# Recognizing the helical surface of a DUF86 protein

The DUF86 domain-containing protein from Pseudonocardiales poses a mixed chemical problem. Its helices display nonpolar side chains beside charged ones, so a binder must cover hydrocarbon without stranding charges away from water. The structures and outcomes described here are all computed, and none is measured.

Target sequence: MCSDLYEHLDEAESLADKTQGWYREDVDTARKLIPDLVLVIRGLLLEHQVAPSGDCRICTSAWPCPVVTTIHGLIKDPDREFVALVNRAHNGG

The starting design is a minibinder of 86 residues with three helices: MSKKKKKDEEEIIELIEEIAEALEKKLQKLLDKVEEDPNEEHPKALAKMIVLISSAFKSAMENGGGKGEPGDSLEFLRDILEALRS

Here is the predicted structure of the unmutated complex.
């Protein structure tokens, strides 16, 4: 399950990196990968729930933890989150 | 195992399922736009969502770092759902 998901996410990233635009085959591939993208978000939200202590069950940090905060951000303002991601990649190498 | 705690957990799970459904609809709409009008802007929007979702998963598997924000988990999830539906 997890290793197959990593491979599917790598395939999705390869589609996202294309500079020439998408052909019919790329659209078909992306359409098959959408359930995996949804599964990622669903699974992270299900796992990273608040515990009775007020902490995240998985991260043990205060909830909302970094994982759910990242999901919130990418949904609310994907352009801002994408810029932040690119900036971290340039600085963190 | 109080009835209130079990009921809250059920509401959280239902909200997460609604979020998953709304996200799928949003991603499918973006892809439909790419298929109907394959200009440069439509693939870029979908590509951003793909990269961000993949990055969130890989980051969560490696290490979660940073600050959590206080808040009610139900209101937090409803805010996500409203953003997907707007």
């Amino acid at each position: 399950m997890c290793s197959d998901l990593y491979e599917h996410l790598d395939e999705a990233e390869s589609l996202a990196d294309k500079t020439q635009g998408w052909y019919r085959e790329d659209v078909d591939t992306a359409r098959k990968l959408i359930p995996d993208l949804v599964l990622v978000i669903r699974g992270l939200l299900l796992e990273h729930q608040v515990a009775p202590s007020g902490d995240c069950r998985i991260c043990t940090s205060a909830w909302p933890c970094p994982v759910v905060t990242t999901i919130h951000g990418l949904i609310k303002d994907p352009d801002r989150e994408f810029v932040a991601l690119v900036n971290r990649a340039h600085n963190g190498g | 195992m109080s009835k209130k705690k079990k009921k809250d957990e059920e509401e959280i799970i239902e909200l997460i399922e609604e979020i998953a459904e709304a996200l799928e609809k949003k991603l499918q709409k973006l892809l439909d736009k790419v298929e109907e009008d394959p200009n440069e802007e439509h693939p870029k929007a979908l590509a951003k969502m793909i990269v961000l979702i993949s990055s969130a998963f890989k980051s969560a598997m490696e290490n979660g770092g940073g600050k959590g924000e206080p808040g009610d988990s139900l209101e937090f999830l409803r805010d996500i759902l409203e953003a997907l539906r707007s």

Each trial makes substitutions in the working design, the best binder so far, and is compared with it.

## The aliphatic patch and its neighbors

With E17S/F76N, the binder is predicted to hold the target far less firmly. Serine cannot reproduce the salt bridge from binder E17 to target R42, and asparagine replaces a ring lying against target W63, P64, V68 and H72. Either loss could matter, but the complex cannot be modelled reliably. The starting design stays.

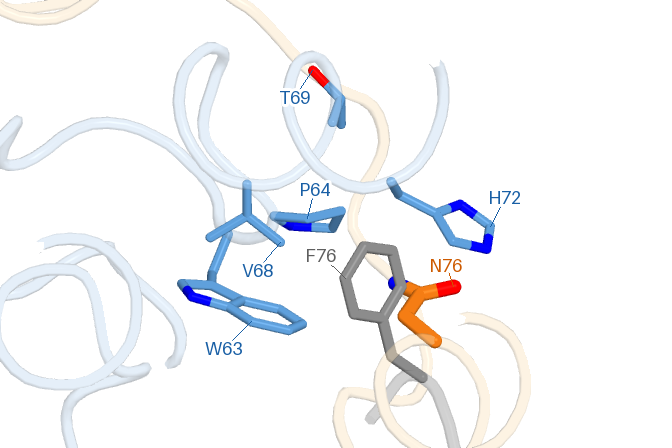
F76N near target W63, P64, V68 and H72, with the old side chain gray, the new one orange and target residues blue. In every panel, a dashed line is a polar contact in that particular model; the text follows the consensus of the predictions, so the two can differ.

Once I53L/E69P is made, the predicted interaction is undermined, and the pair is dropped. Binder I53 meets target L37, V40 and I41, whereas leucine, branching farther from the backbone, keeps only I41. Loop position 69 grazes the target before and after, so a poorer fit at 53 is a plausible cause.

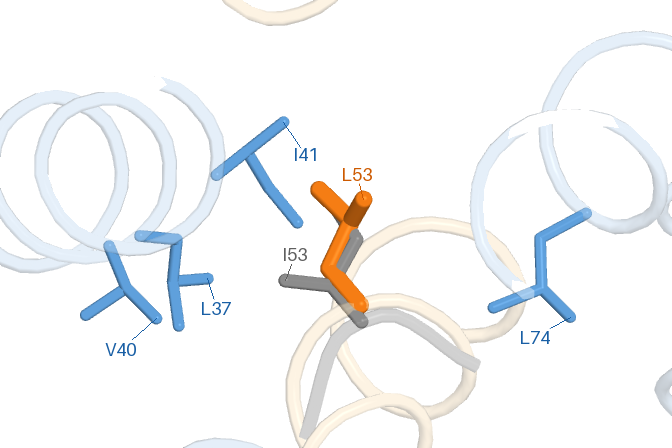
I53L beside target L37, V40, I41 and L74.

The computed binding verdict on I16E/I53L is much worse, and neither is kept. No dependable arrangement emerges, but binder I16 ordinarily covers target R42, L45 and L46. A carboxylate beside those leucines may add a desolvation cost to any misfit at 53.

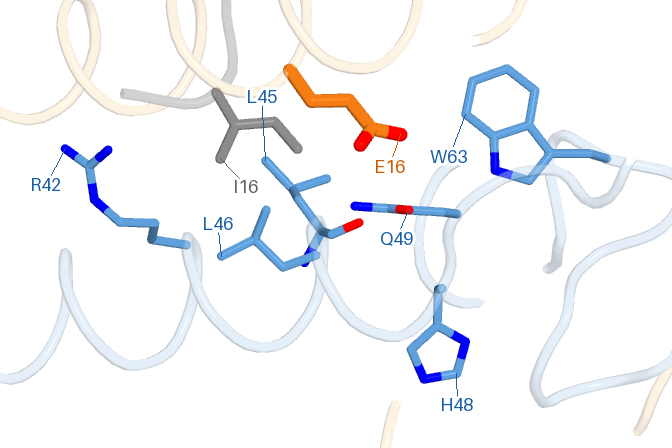
I16E with target R42, L45, L46 and Q49.

With I13L/L27F/K48V, the modelled hold is less firm, and the set is discarded. Binder position 13 remains marginal, while 27 keeps target I34 and trades L37 for V38. Valine at 48 touches target P78 and F82 but forfeits the lysine's salt bridge to D79, which may contribute to the decline.

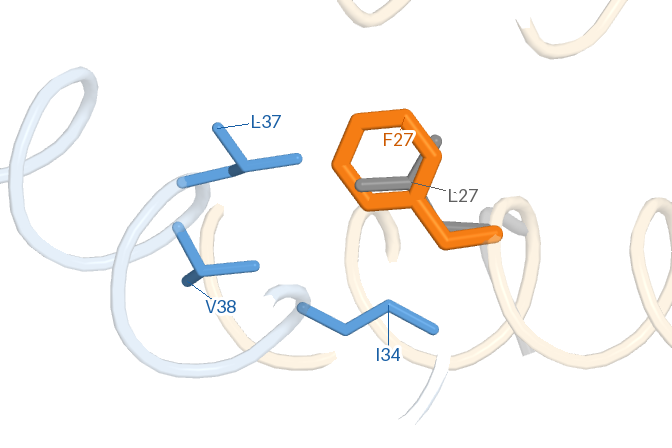
L27F against target I34, L37 and V38.

## Charged side chains along the target helices

Once E9D/S54D is made, the interaction is expected to weaken, so the working design stands. Binder S54 touches target L9 and hydrogen-bonds to E13. Aspartate gives up both interactions and puts negative charge beside that glutamate, suggesting repulsion. Binder position 9 loses only a glancing contact with target R57.

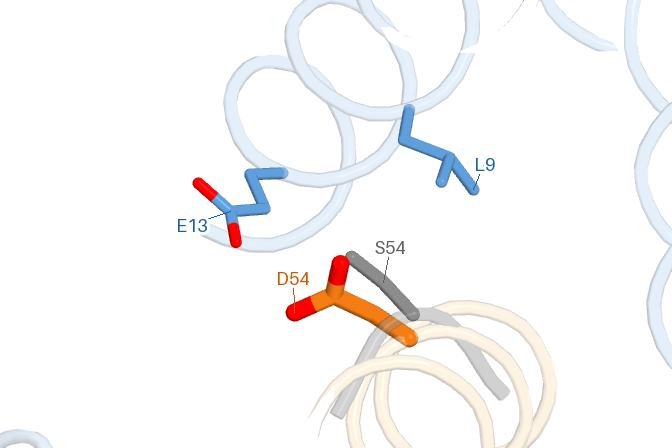
S54D next to target L9 and E13.

For A20K/L31W/L52I, predicted binding worsens greatly, and none is retained. Binder A20 faces target R42, where lysine brings like charge. Binder L31 fits among target V27, A30, R31 and I34, where tryptophan may be too large, and L52I reshapes a side chain lying against target L74, P78, E81 and F82. Without a trustworthy structure, these explanations remain conjecture.

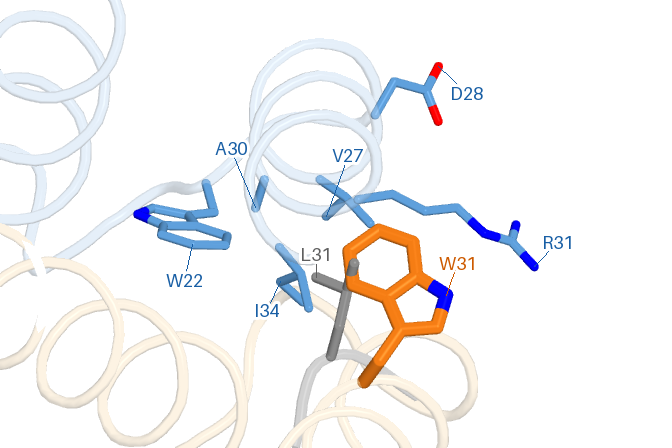
L31W among target V27, A30, R31 and I34.

## The nonpolar stretch from target L37 to L46

With L23F/I53A/P70I, the binder is predicted to hold about as firmly, and the working design is unchanged. Alanine at 53 retains target L37 and I41 but loses V40, while phenylalanine at 23 adds target L37. The larger residue may compensate for the smaller on this shared patch. Loop position 70 stays peripheral.

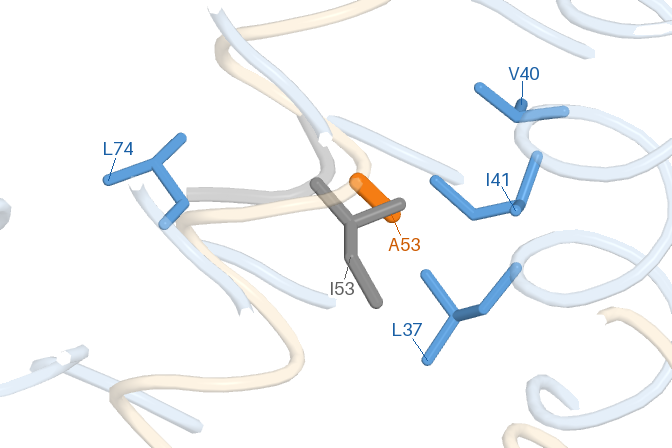
I53A facing target L37, V40, I41 and L74.

Once I16W/E69L is made, the computed interaction is severely undermined, and both are dropped. No reliable binding geometry is found. Binder E69 only skims target W63 and P64, so crowding by tryptophan, where I16 fits against target R42, L45 and L46, seems the likelier cause.

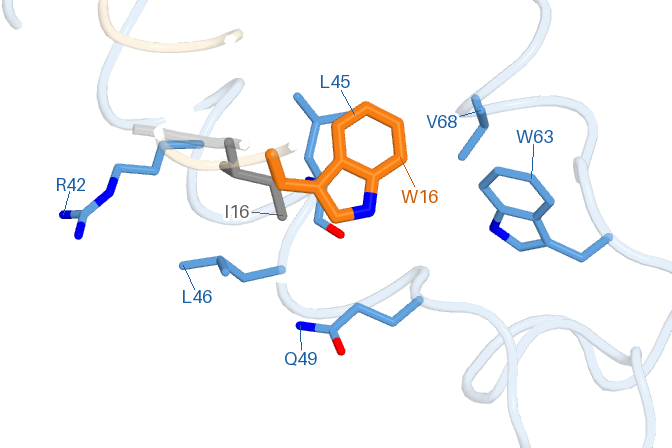
I16W beside target R42, L45, L46 and W63.

## The faces of binder helices 2 and 3

The predicted verdict on S54V/I80M is improved binding, and both enter the working design. Valine gives up the hydrogen bond to target E13 but still rests against L9 and E13. Flexible methionine keeps target H72 and I75 and also reaches I71. Either may help by burying more nonpolar surface.

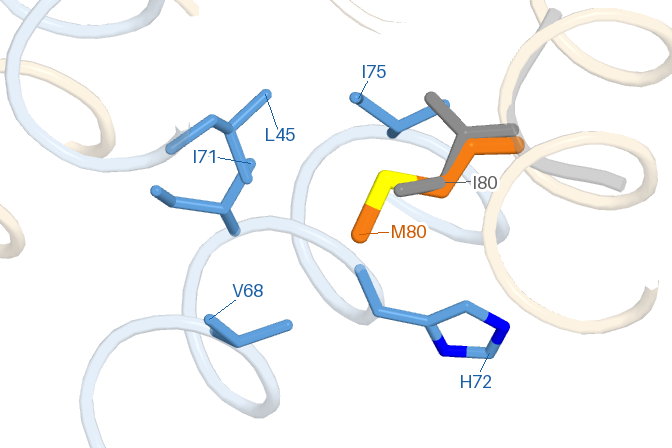
I80M with target I71, H72 and I75.

With P43I/F57I, the modelled hold is firmer, and both are carried forward. Isoleucine at 43 keeps target W22 and adds T19. At 57, isoleucine retains target L9 and V40 while exchanging L5 and Y6 for I41. The gain could reflect wider coverage at 43, a better aliphatic fit at 57, or both.

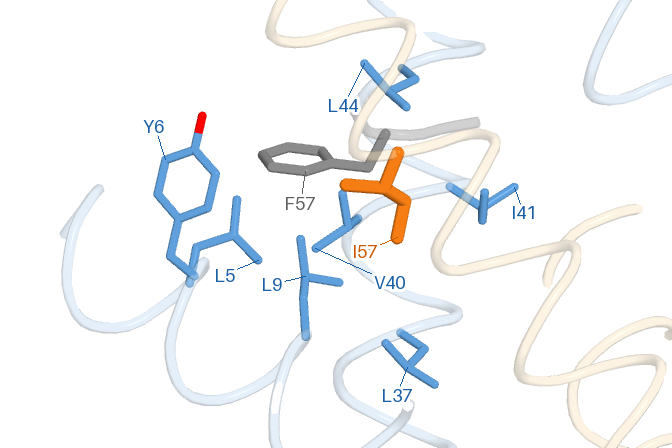
F57I amid target L5, Y6, L9, V40 and I41.

## Salt bridges and the loop around target W63

Once E17D/S73P is made, the predicted interaction is roughly preserved, and the pair is not adopted. The shorter acid at 17 still pairs with target R42, though it no longer lies against it. Proline keeps target W63 and adds V50, without evident net benefit.

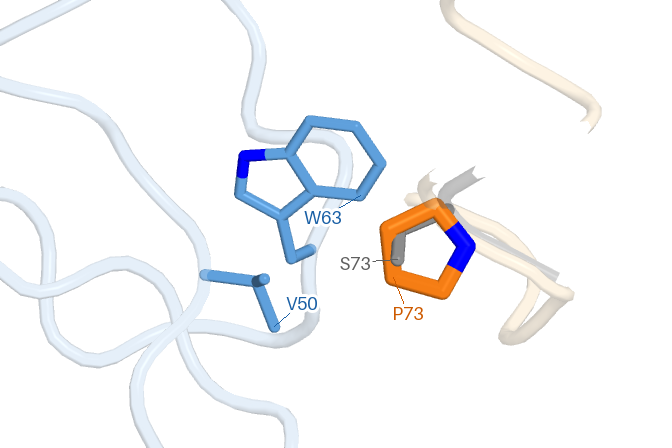
S73P near target V50 and W63.

For L31E/D32W/F76E, computed binding worsens, and the set is rejected. Glutamate at 31 gains a salt bridge to target R31 as position 32 loses one, but abandons target V27, A30 and I34. Glutamate at 76 hydrogen-bonds to target H72 and loses V68. The new polar interactions apparently fail to repay what is surrendered.

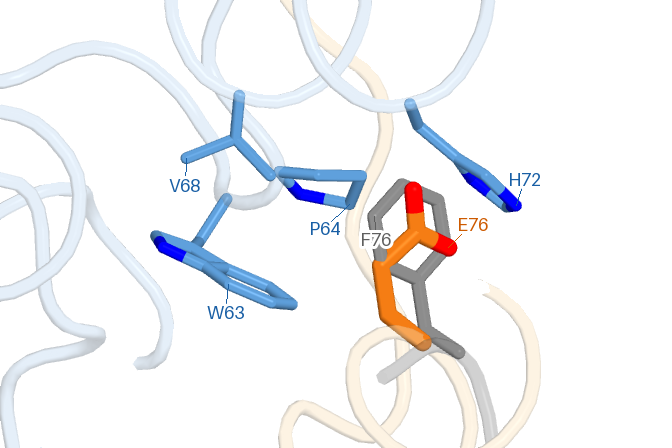
F76E against target W63, P64, V68 and H72.

With K58M/L77I, the expected hold is about as firm, and the working design stays. Methionine removes the salt bridge to target E13 and only brushes L9, while position 77 withdraws from target W63. These contacts appear to contribute little here, perhaps because they are exposed to water.

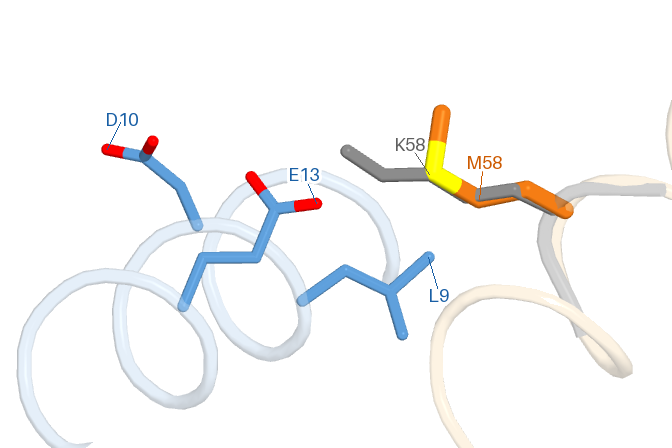
K58M alongside target L9, D10 and E13.

Once N63P/G71M/S73P is made, the predicted interaction is strengthened, and all three join the working design. Binder P73 again adds target V50, M71 merely grazes target W63 and P64, and position 63 still makes no lasting contact. Elsewhere, binder M80 gains target L45. Prolines may stiffen the backbone, but S73P brings no net gain alongside E17D, and the contacts do not single out a cause.

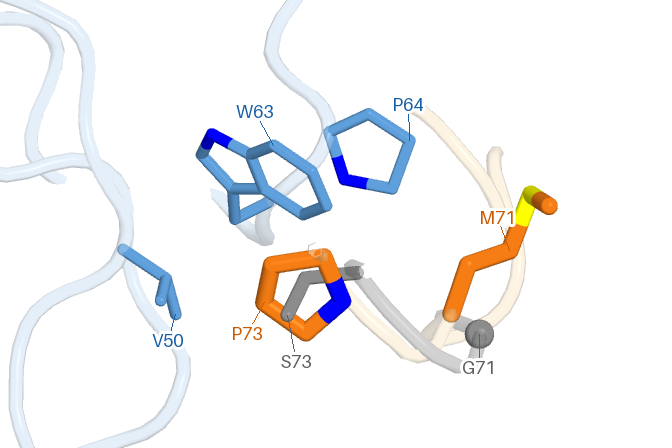
S73P and G71M with target V50, W63 and P64.

The modelled verdict on E35D/M49D is essentially steady binding, and neither is taken up. Aspartate at 35 preserves the salt bridges to target R24 and R31 and the contact with V27, suggesting that charge matters more than reach. Position 49 largely releases target P78 at no apparent cost.

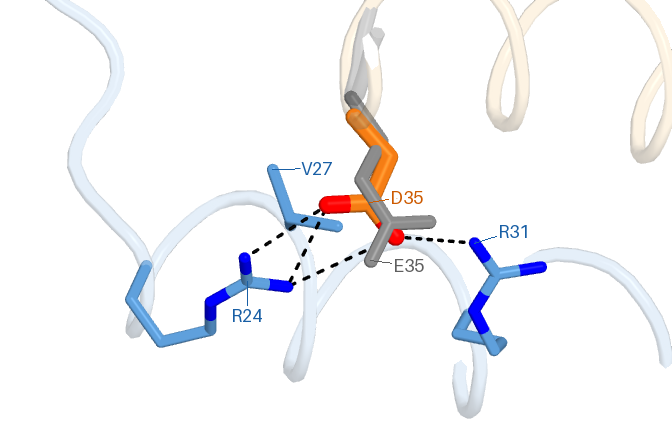
E35D near target R24, V27 and R31.

## Nonpolar contacts across the binder helices

With V34Q/I53V/M80T, the binder is predicted to hold less firmly, and the set is dropped. Glutamine at 34 leaves target W22, and valine at 53 keeps target I41 but loses L74. Threonine at 80 hydrogen-bonds to target H72 and touches I75, yet no longer reaches L45 or I71. Reduced nonpolar coverage at any of these sites could be responsible.

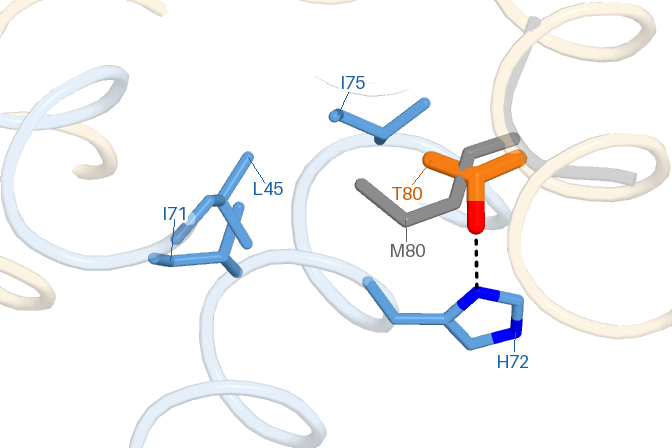
M80T beside target L45, I71, H72 and I75.

## What the surface asks of a binder

The best design combines P43I/S54V/F57I/N63P/G71M/S73P/I80M and is predicted to bind far better than the start: MSKKKKKDEEEIIELIEEIAEALEKKLQKLLDKVEEDPNEEHIKALAKMIVLIVSAIKSAMEPGGGKGEPMDPLEFLRDMLEALRS

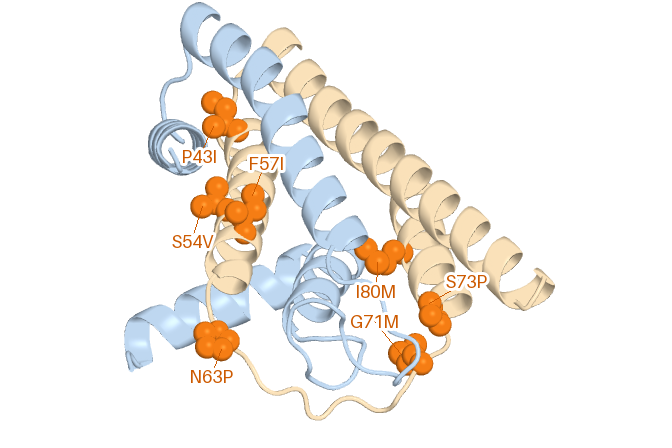
The final complex, with the target pale blue, the binder pale orange and side chains that differ from the start as orange spheres.

The predictions favor a broad nonpolar face of carefully sized side chains. Binder I16 covers target L45 and L46, binder L31 sits between target V27 and I34, and binder I53 and I57 converge on target I41. Aromatic F76 and flexible M80 occupy the surface around target W63, I71 and H72. Branched nonpolar residues at binder 43 and 54 are also favored, as are prolines at 63 and 73 with methionine at 71, though all this evidence comes from combined substitutions.

Around that face, acids at binder 17 and 35 pair with target arginines and seem to tolerate either length, while the salt bridge from binder 58 appears dispensable. The predictions disfavor combinations that put glutamate or tryptophan at binder 16 or 31, polar residues at 76 or 80, or an acid at 54 beside target E13. Reshaping binder I53 also calls for caution, since it is tolerated only in the trial that enlarges nearby position 23.